The target was a bacterial phenylacetic acid degradation protein, or possibly one domain of it, with the sequence: MDFEKSFHPFADLLGFEITQCSNGESVCSVEHHIKLNNTNQVVHGGVIYSLADTGMGAALFSMLEKGERCATIEIKITYFRPSGPHKLVCESRVLKKGKRVAMTESDVYCNGELVAKATGSFAMFSMPRDI

The starting design was a 94-residue minibinder with the sequence: MKEGDKISIDVFSLYFVVKFEFDDKVLYLERVAEKHPNFKELKKVSDKADALKKKKLEEIEEYAYTPKEIKKYYDEFMREFKKLKKEFEKIKAQ

Here is the predicted structure of the unmutated complex.
């Protein structure tokens, strides 16, 4: 295995970090930098979406059994207010882990204020296939 | 990674790539043992492999924050797993 390659280059590009991931919960964050902004000089909704997707995936990863894998089916995000030039913090949790589908949610904060909420569904499947 | 410690998603992702590989190797032995007439003896070896996996993943979680540090524990697992797999195959061939 090549330990020097990037394993999540998109998250690395944006500067995403994780401080908690256990028991179906996660806390992810990103420091503000100007390349995160949209044309209205606030944080791009795509960045907030990507942070929520990453956080919900991480929360689900903390609950995977041996051989289980998951992949995003759908994420719906609602933006409540613009995000200024502050650290984003995304708190994510698994609502239900079924055999075939898992349901998750995230709350995204900017400077302590709730700026977005997401819900997600993930396909559950098993590896390895050759057994 | 300890709770409260900050790591990149890139390093976090590497941890899960390693975890998935360890899980898959142990699961393979478990599945083969379940289908074999000498299940009881094969299970003793797959249980040792599972314990080794848990120990090394706990060490990564506690002590490793860089790809190089994760590689140290990965290599230790692979070395010890190879010995267990040889033991498993000898019992299976009986």
């Amino acid at each position: 295995m090549d330990f020097e390659k990037s394993f999540h280059p998109f998250a690395d590009l944006l500067g995403f970090e994780i401080t908690q991931c256990s028991n179906g919960e996660s806390v992810c964050s990103v420091e503000h930098h100007i390349k995160l902004n949209n044309t209205n000089q606030v944080v791009h909704g795509g960045v907030i979406y990507s942070l929520a997707d990453t956080g919900m995936g991480a929360a689900l990863f903390s609950m995977l059994e041996k051989g289980e894998r998951c992949a995003t089916i759908e994420i719906k995000i609602t933006y409540f207010r613009p995000s200024g030039p502050h650290k984003l913090v995304c708190e994510s949790r698994v609502l239900k882990k079924g055999k075939r589908v898992a349901m998750t949610e995230s709350d995204v904060y900017c400077n302590g204020e709730l700026v977005a909420k997401a819900t997600g569904s993930f396909a559950m499947f098993s590896m390895p296939r050759d057994i | 990674m300890k709770e409260g410690d900050k790591i990149s998603i890139d390093v976090f992702s590497l941890y899960f790539v390693v975890k998935f590989e360890f899980d898959d190797k142990v699961l393979y032995l478990e599945r083969v043992a379940e289908k074999h007439p000498n299940f009881k003896e094969l299970k003793k070896v797959s249980d040792k492999a599972d314990a080794l996996k848990k120990k090394k993943l706990e060490e990564i979680e506690e002590y490793a924050y860089t790809p190089k540090e994760i590689k140290k524990y990965y290599d230790e697992f692979m070395r010890e797993f190879k010995k267990l797999k040889k033991e498993f195959e000898k019992i299976k061939a009986q």

The site spanned several parts of the target. Its strand at E17, I18 and T19 paired with the binder's N-terminal loop, while binder helix 1 lay across target F3, F7 and F61. Farther along, acidic binder residues formed salt bridges with target K66 and R69. All structures and changes in binding described here came from a computational assessment of predicted interfaces, and none was measured. Each mutation was made in the best binder so far, called the reference, and compared with it.

The first trial, D5->K in the binder's N-terminal loop, was predicted to strengthen binding. Both side chains only grazed target I18 and T19, but binder M1 gained packing on target C21, and binder D10 settled against target D12 despite their like charges. The benefit may therefore have been indirect, arising from how the loop was seated. This variant became the reference.

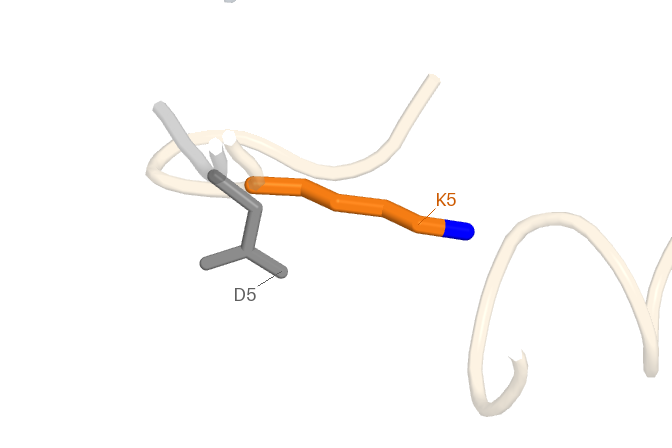
D5->K, with no target residue near enough to draw; in close-ups the old side chain is gray, the new one orange and target residues blue. The close-ups each come from a single predicted structure, whose polar contacts are dashed; the text follows the consensus of the predictions, so the two can differ.

With L14->S in helix 1, the modelled interaction got much weaker. Leucine had rested against target F3 and F7, whereas the serine variant could not be placed reliably on the target. A polar hydroxyl probably suited this aromatic patch poorly, and serine also tends to destabilize helices.

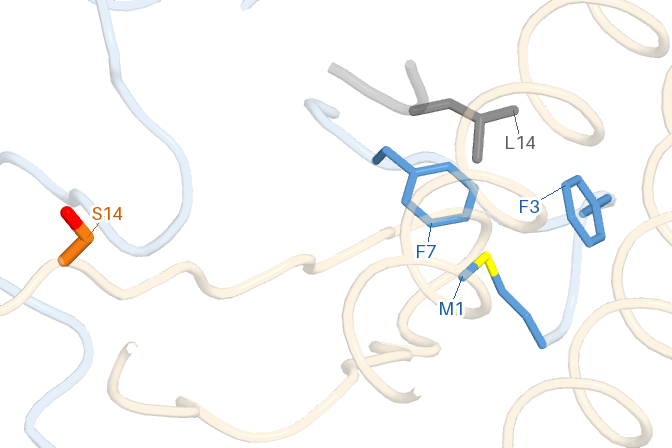
L14->S laid onto the reference pose, with target M1, F3 and F7.

The loop mutation K6->Y was predicted to diminish binding sharply. Lysine had lain along target E17 and T19 and formed a salt bridge with E17, which tyrosine cannot supply. Losing that charge pair was a plausible cause, although the variant's bound position was too uncertain to confirm it.

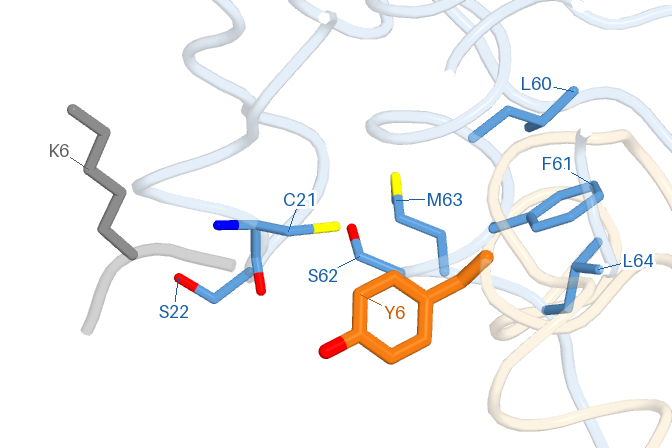
K6->Y superimposed on the reference pose, with target residues including C21, F61 and L64.

K19->V, in helix 1, left predicted binding about the same. Lysine had only brushed target L64, and valine made no consistent contact. Binder F12 gained packing on target F61 while binder V18 lost it on target M1 and F3, changes that may have offset each other. The reference kept its lysine.

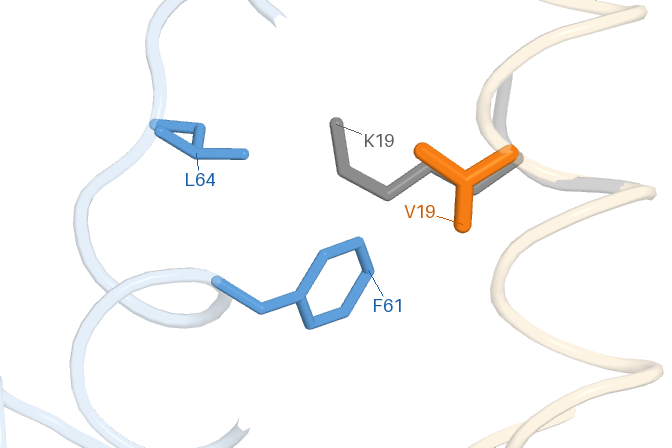
K19->V beside target F61 and L64.

The modelled interaction was essentially unchanged by D23->N in helix 1, which was not carried forward. Aspartate and asparagine both packed against target K66, suggesting that this contact did not depend on a negative charge.

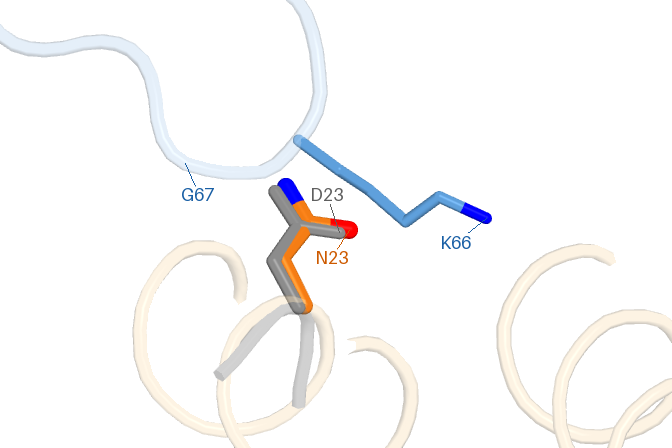
D23->N with target K66 and G67.

Farther along helix 1, R31->Q had no appreciable effect on predicted binding. Arginine's packing on target I131 disappeared, and glutamine found no stable partner. Binder D10 also drew away from target D12, giving up packing but easing a like-charge approach. The arginine contact thus appeared dispensable, though the reference stayed as it was.

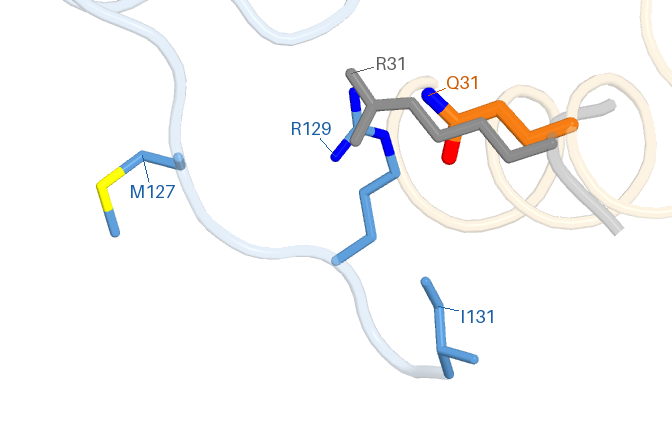
R31->Q with target M127, R129 and I131.

At the same position, R31->F was predicted to weaken binding greatly, and no dependable bound arrangement emerged. Since glutamine had been tolerated, losing arginine's charge or its contact with target I131 was an unlikely explanation. The rigid aromatic ring may instead have been hard to accommodate.

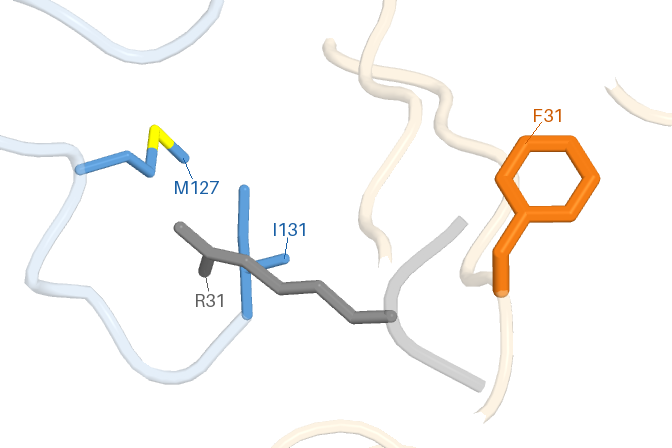
R31->F laid onto the reference pose, with target M127 and I131.

L14->A in helix 1 was predicted to boost binding and entered the reference. Alanine kept the contact with target F7 but no longer reached target F3, against which I70 of binder helix 3 now packed. A shorter side chain may have let that helix approach. Serine is also small, so its very different result suggested that nonpolar character or helix preference mattered as well as size.

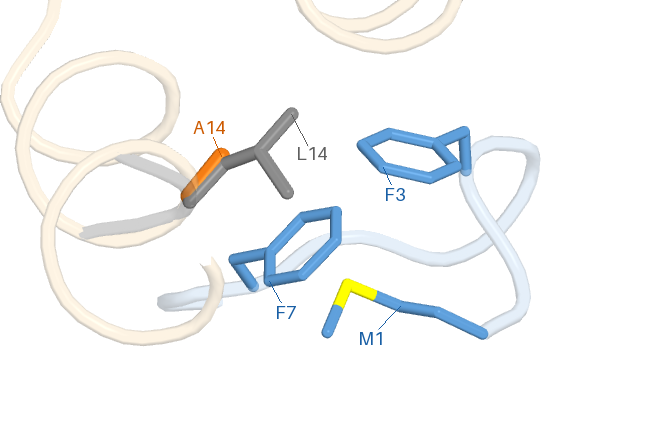
L14->A with target M1, F3 and F7.

After S8->H in the binder loop, the modelled interaction became far weaker. Serine had lightly touched target D12, F16, E17 and I18, while histidine skimmed only F16 and E17. Neighbouring binder I9 lost packing on target H8 and E17, and binder M1 lost its backbone hydrogen bond with target C21. The larger residue probably disturbed the loop's fit along the strand.

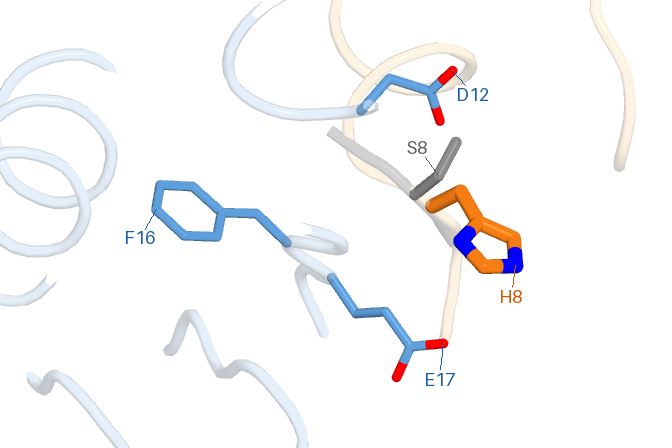
S8->H with target D12, F16 and E17.

K5->T, also in the loop, was predicted to weaken binding. Threonine, like lysine, made only marginal contact with target I18 and T19, but the backbone hydrogen bond between binder M1 and target C21 was lost. Lysine had now outperformed both aspartate and threonine, possibly by helping to position the binder's N-terminus. Its own contacts did not explain the preference.

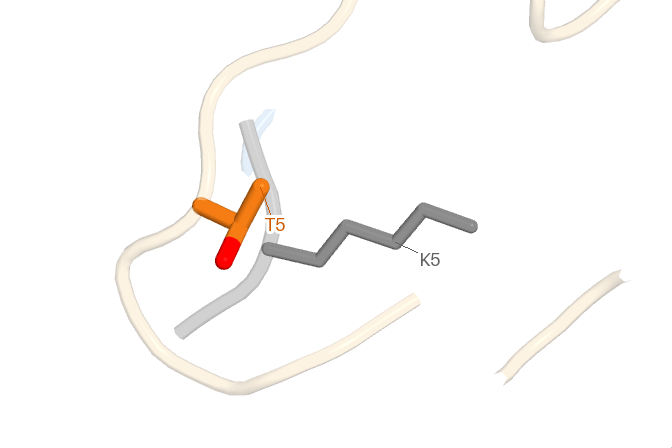
K5->T, with no target residue close enough to be shown.

Predicted binding held steady with L29->F in helix 1. Neither residue made a lasting contact with the target, consistent with a position outside the interface, and leucine was retained.

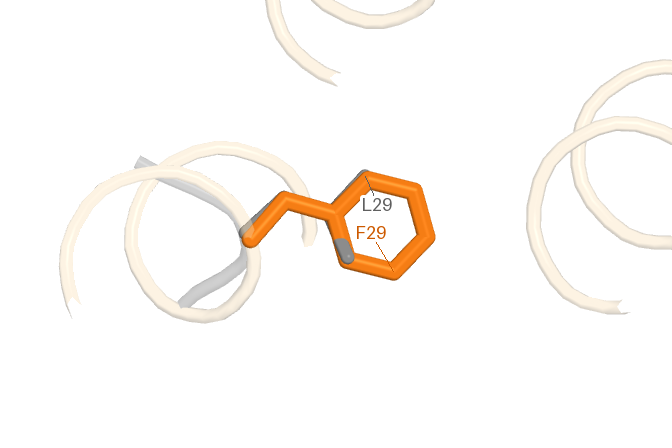
L29->F, with no target residue within drawing distance.

I9->W, at the start of helix 1, was predicted to diminish binding severely. Isoleucine had nestled among target H8, A11, F16, E17, I18 and T54. Tryptophan kept the backbone hydrogen bond with target F16 and reached target C28 and A58, but lost H8 and E17. This largely hydrophobic pocket apparently fitted a compact, branched side chain better than a broad ring system.

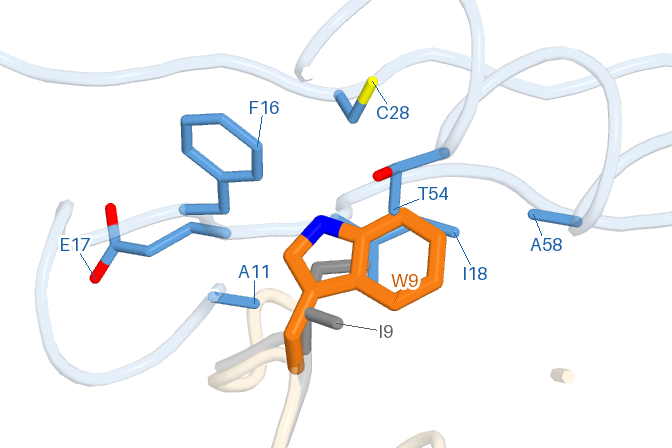
I9->W among target A11, F16, E17, I18, C28, T54 and A58.

The modelled interaction got weaker with E30->Q in helix 1. A salt bridge to target K66 became a hydrogen bond, and binder F20 lost its packing on target F61. Because glutamine has nearly the shape of glutamate, the result pointed to a role for charge here that had not been evident at binder position 23.

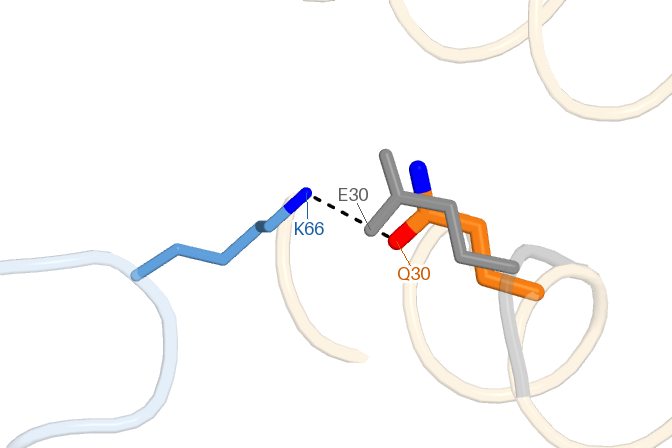
E30->Q with target K66.

F16->M in binder helix 1 was predicted to strengthen binding, and the variant became the reference. Methionine preserved the packing on target F61, which binder Y15 and K19 now joined. Binder S13 also gained contact with target H8, although binder M1 lost contact with target Q20. A flexible hydrophobic chain in place of a rigid ring may have allowed the helix to settle more closely around F61.

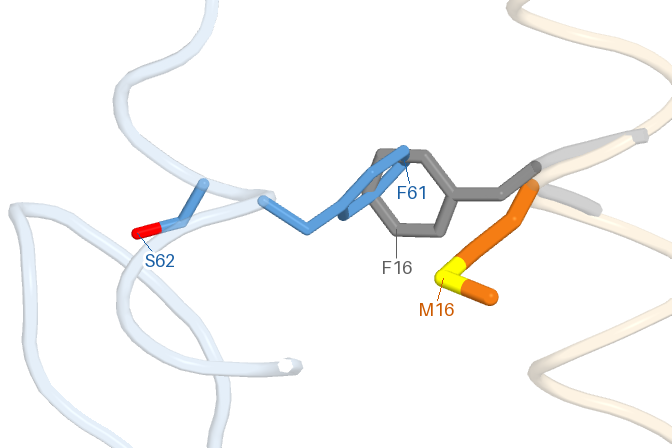
F16->M with target F61 and S62.

In the binder loop, I7->P made the modelled interaction much weaker. Packing and a backbone hydrogen bond with target I18 persisted, but binder M1 lost contact with target I18 and T19, and binder K6 no longer packed against target E17. Proline restricts the backbone and lacks an amide hydrogen, so it probably distorted the segment that paired with the target strand.

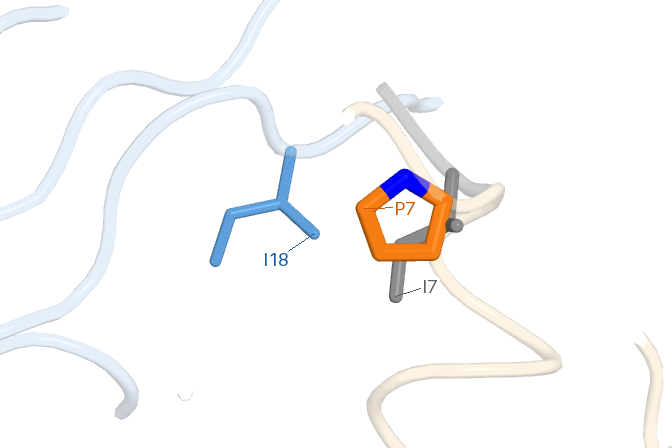
I7->P with target I18.

K19->I in helix 1 was predicted to diminish binding. Isoleucine still touched target F61, but binder S13, Y15 and F20 lost their respective contacts with target H8, F61 and L64. New packing of binder D24 on target R129 and binder Y28 on target D130 evidently did not compensate. Valine, also branched, had been tolerated before position 19 engaged F61, so the position may have become more sensitive after F16->M, though the two trials differed in both residue and background.

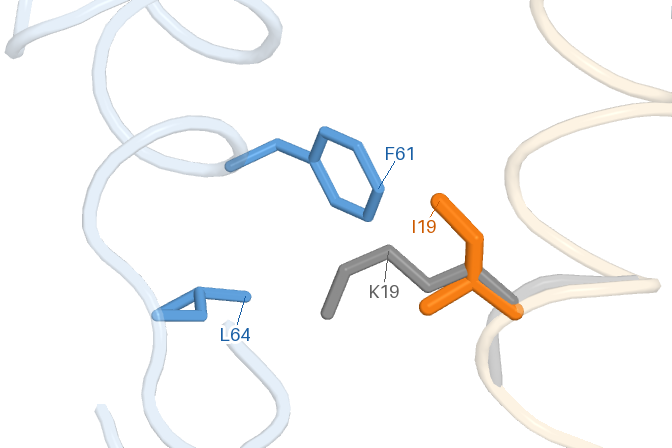
K19->I beside target F61 and L64.

The loop mutation S8->W was predicted to weaken binding markedly. Serine had sat at the edge of target D12, F16, E17 and I18, and the tryptophan variant gave no trustworthy placement. Together with the histidine result, this suggested that the position had little room for a ring, however slight its original contacts.

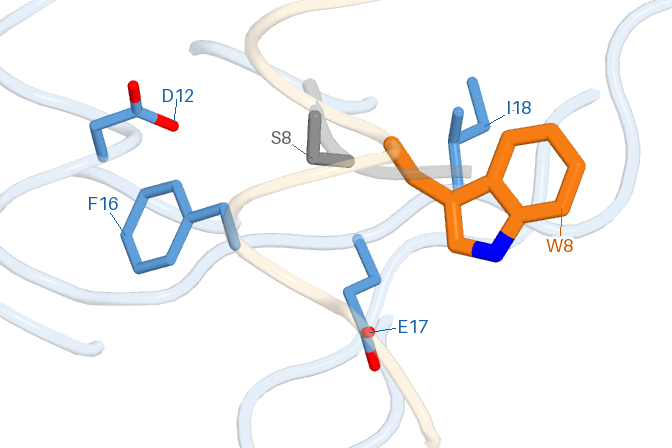
S8->W superimposed on the reference pose, with target D12, F16, E17 and I18.

With S13->Q in helix 1, the modelled interaction stayed about as strong. Both residues lay against target F7 and H8, so the longer polar side chain seemed to fit without adding anything. It was not adopted.

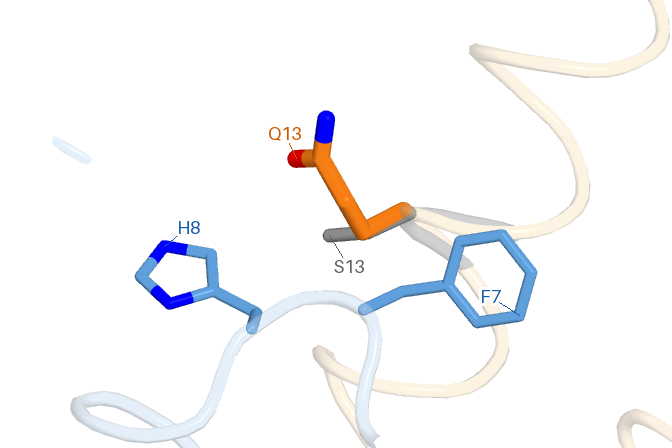
S13->Q with target F7 and H8.

I70->M in helix 3 made little difference to predicted binding, and isoleucine remained in the reference. Methionine maintained the packing on target F3, while binder P67 gained a contact with target F7. Either hydrophobic side chain appeared adequate for covering F3.

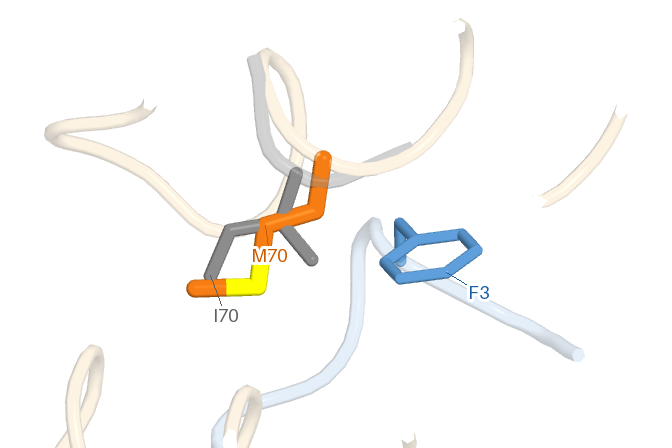
I70->M with target F3.

The best design overall carried D5->K/L14->A/F16->M. It had a confidently modelled interface and was predicted to bind far more strongly than the starting design.

Its sequence was: MKEGKKISIDVFSAYMVVKFEFDDKVLYLERVAEKHPNFKELKKVSDKADALKKKKLEEIEEYAYTPKEIKKYYDEFMREFKKLKKEFEKIKAQ

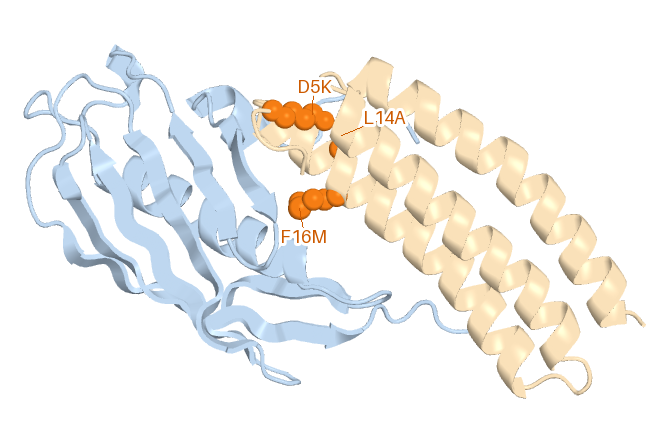
The whole final complex, with the target pale blue, the binder pale orange and the side chains that differ from the start as orange spheres.

Taken together, the predictions favored a binder whose N-terminal loop and first helical turn made backbone hydrogen bonds along target F16 to C21. This segment did best with lysine at binder position 5, K6 opposite target E17, a small residue at position 8 and a compact isoleucine at position 9. Around the target's aromatic residues, the predictions favored small, nonpolar A14 against target F7, flexible M16 flanked by Y15 and K19 against target F61, and a hydrophobic residue at position 70 over target F3. A negative charge facing target K66 was preferred at binder position 30 but appeared optional at 23, and positions 13 and 29 tolerated the replacements tried. The changes to avoid, on these predictions, were proline at binder position 7, bulky rings at 6, 8, 9 and 31, serine at 14 and, alongside M16, isoleucine at 19.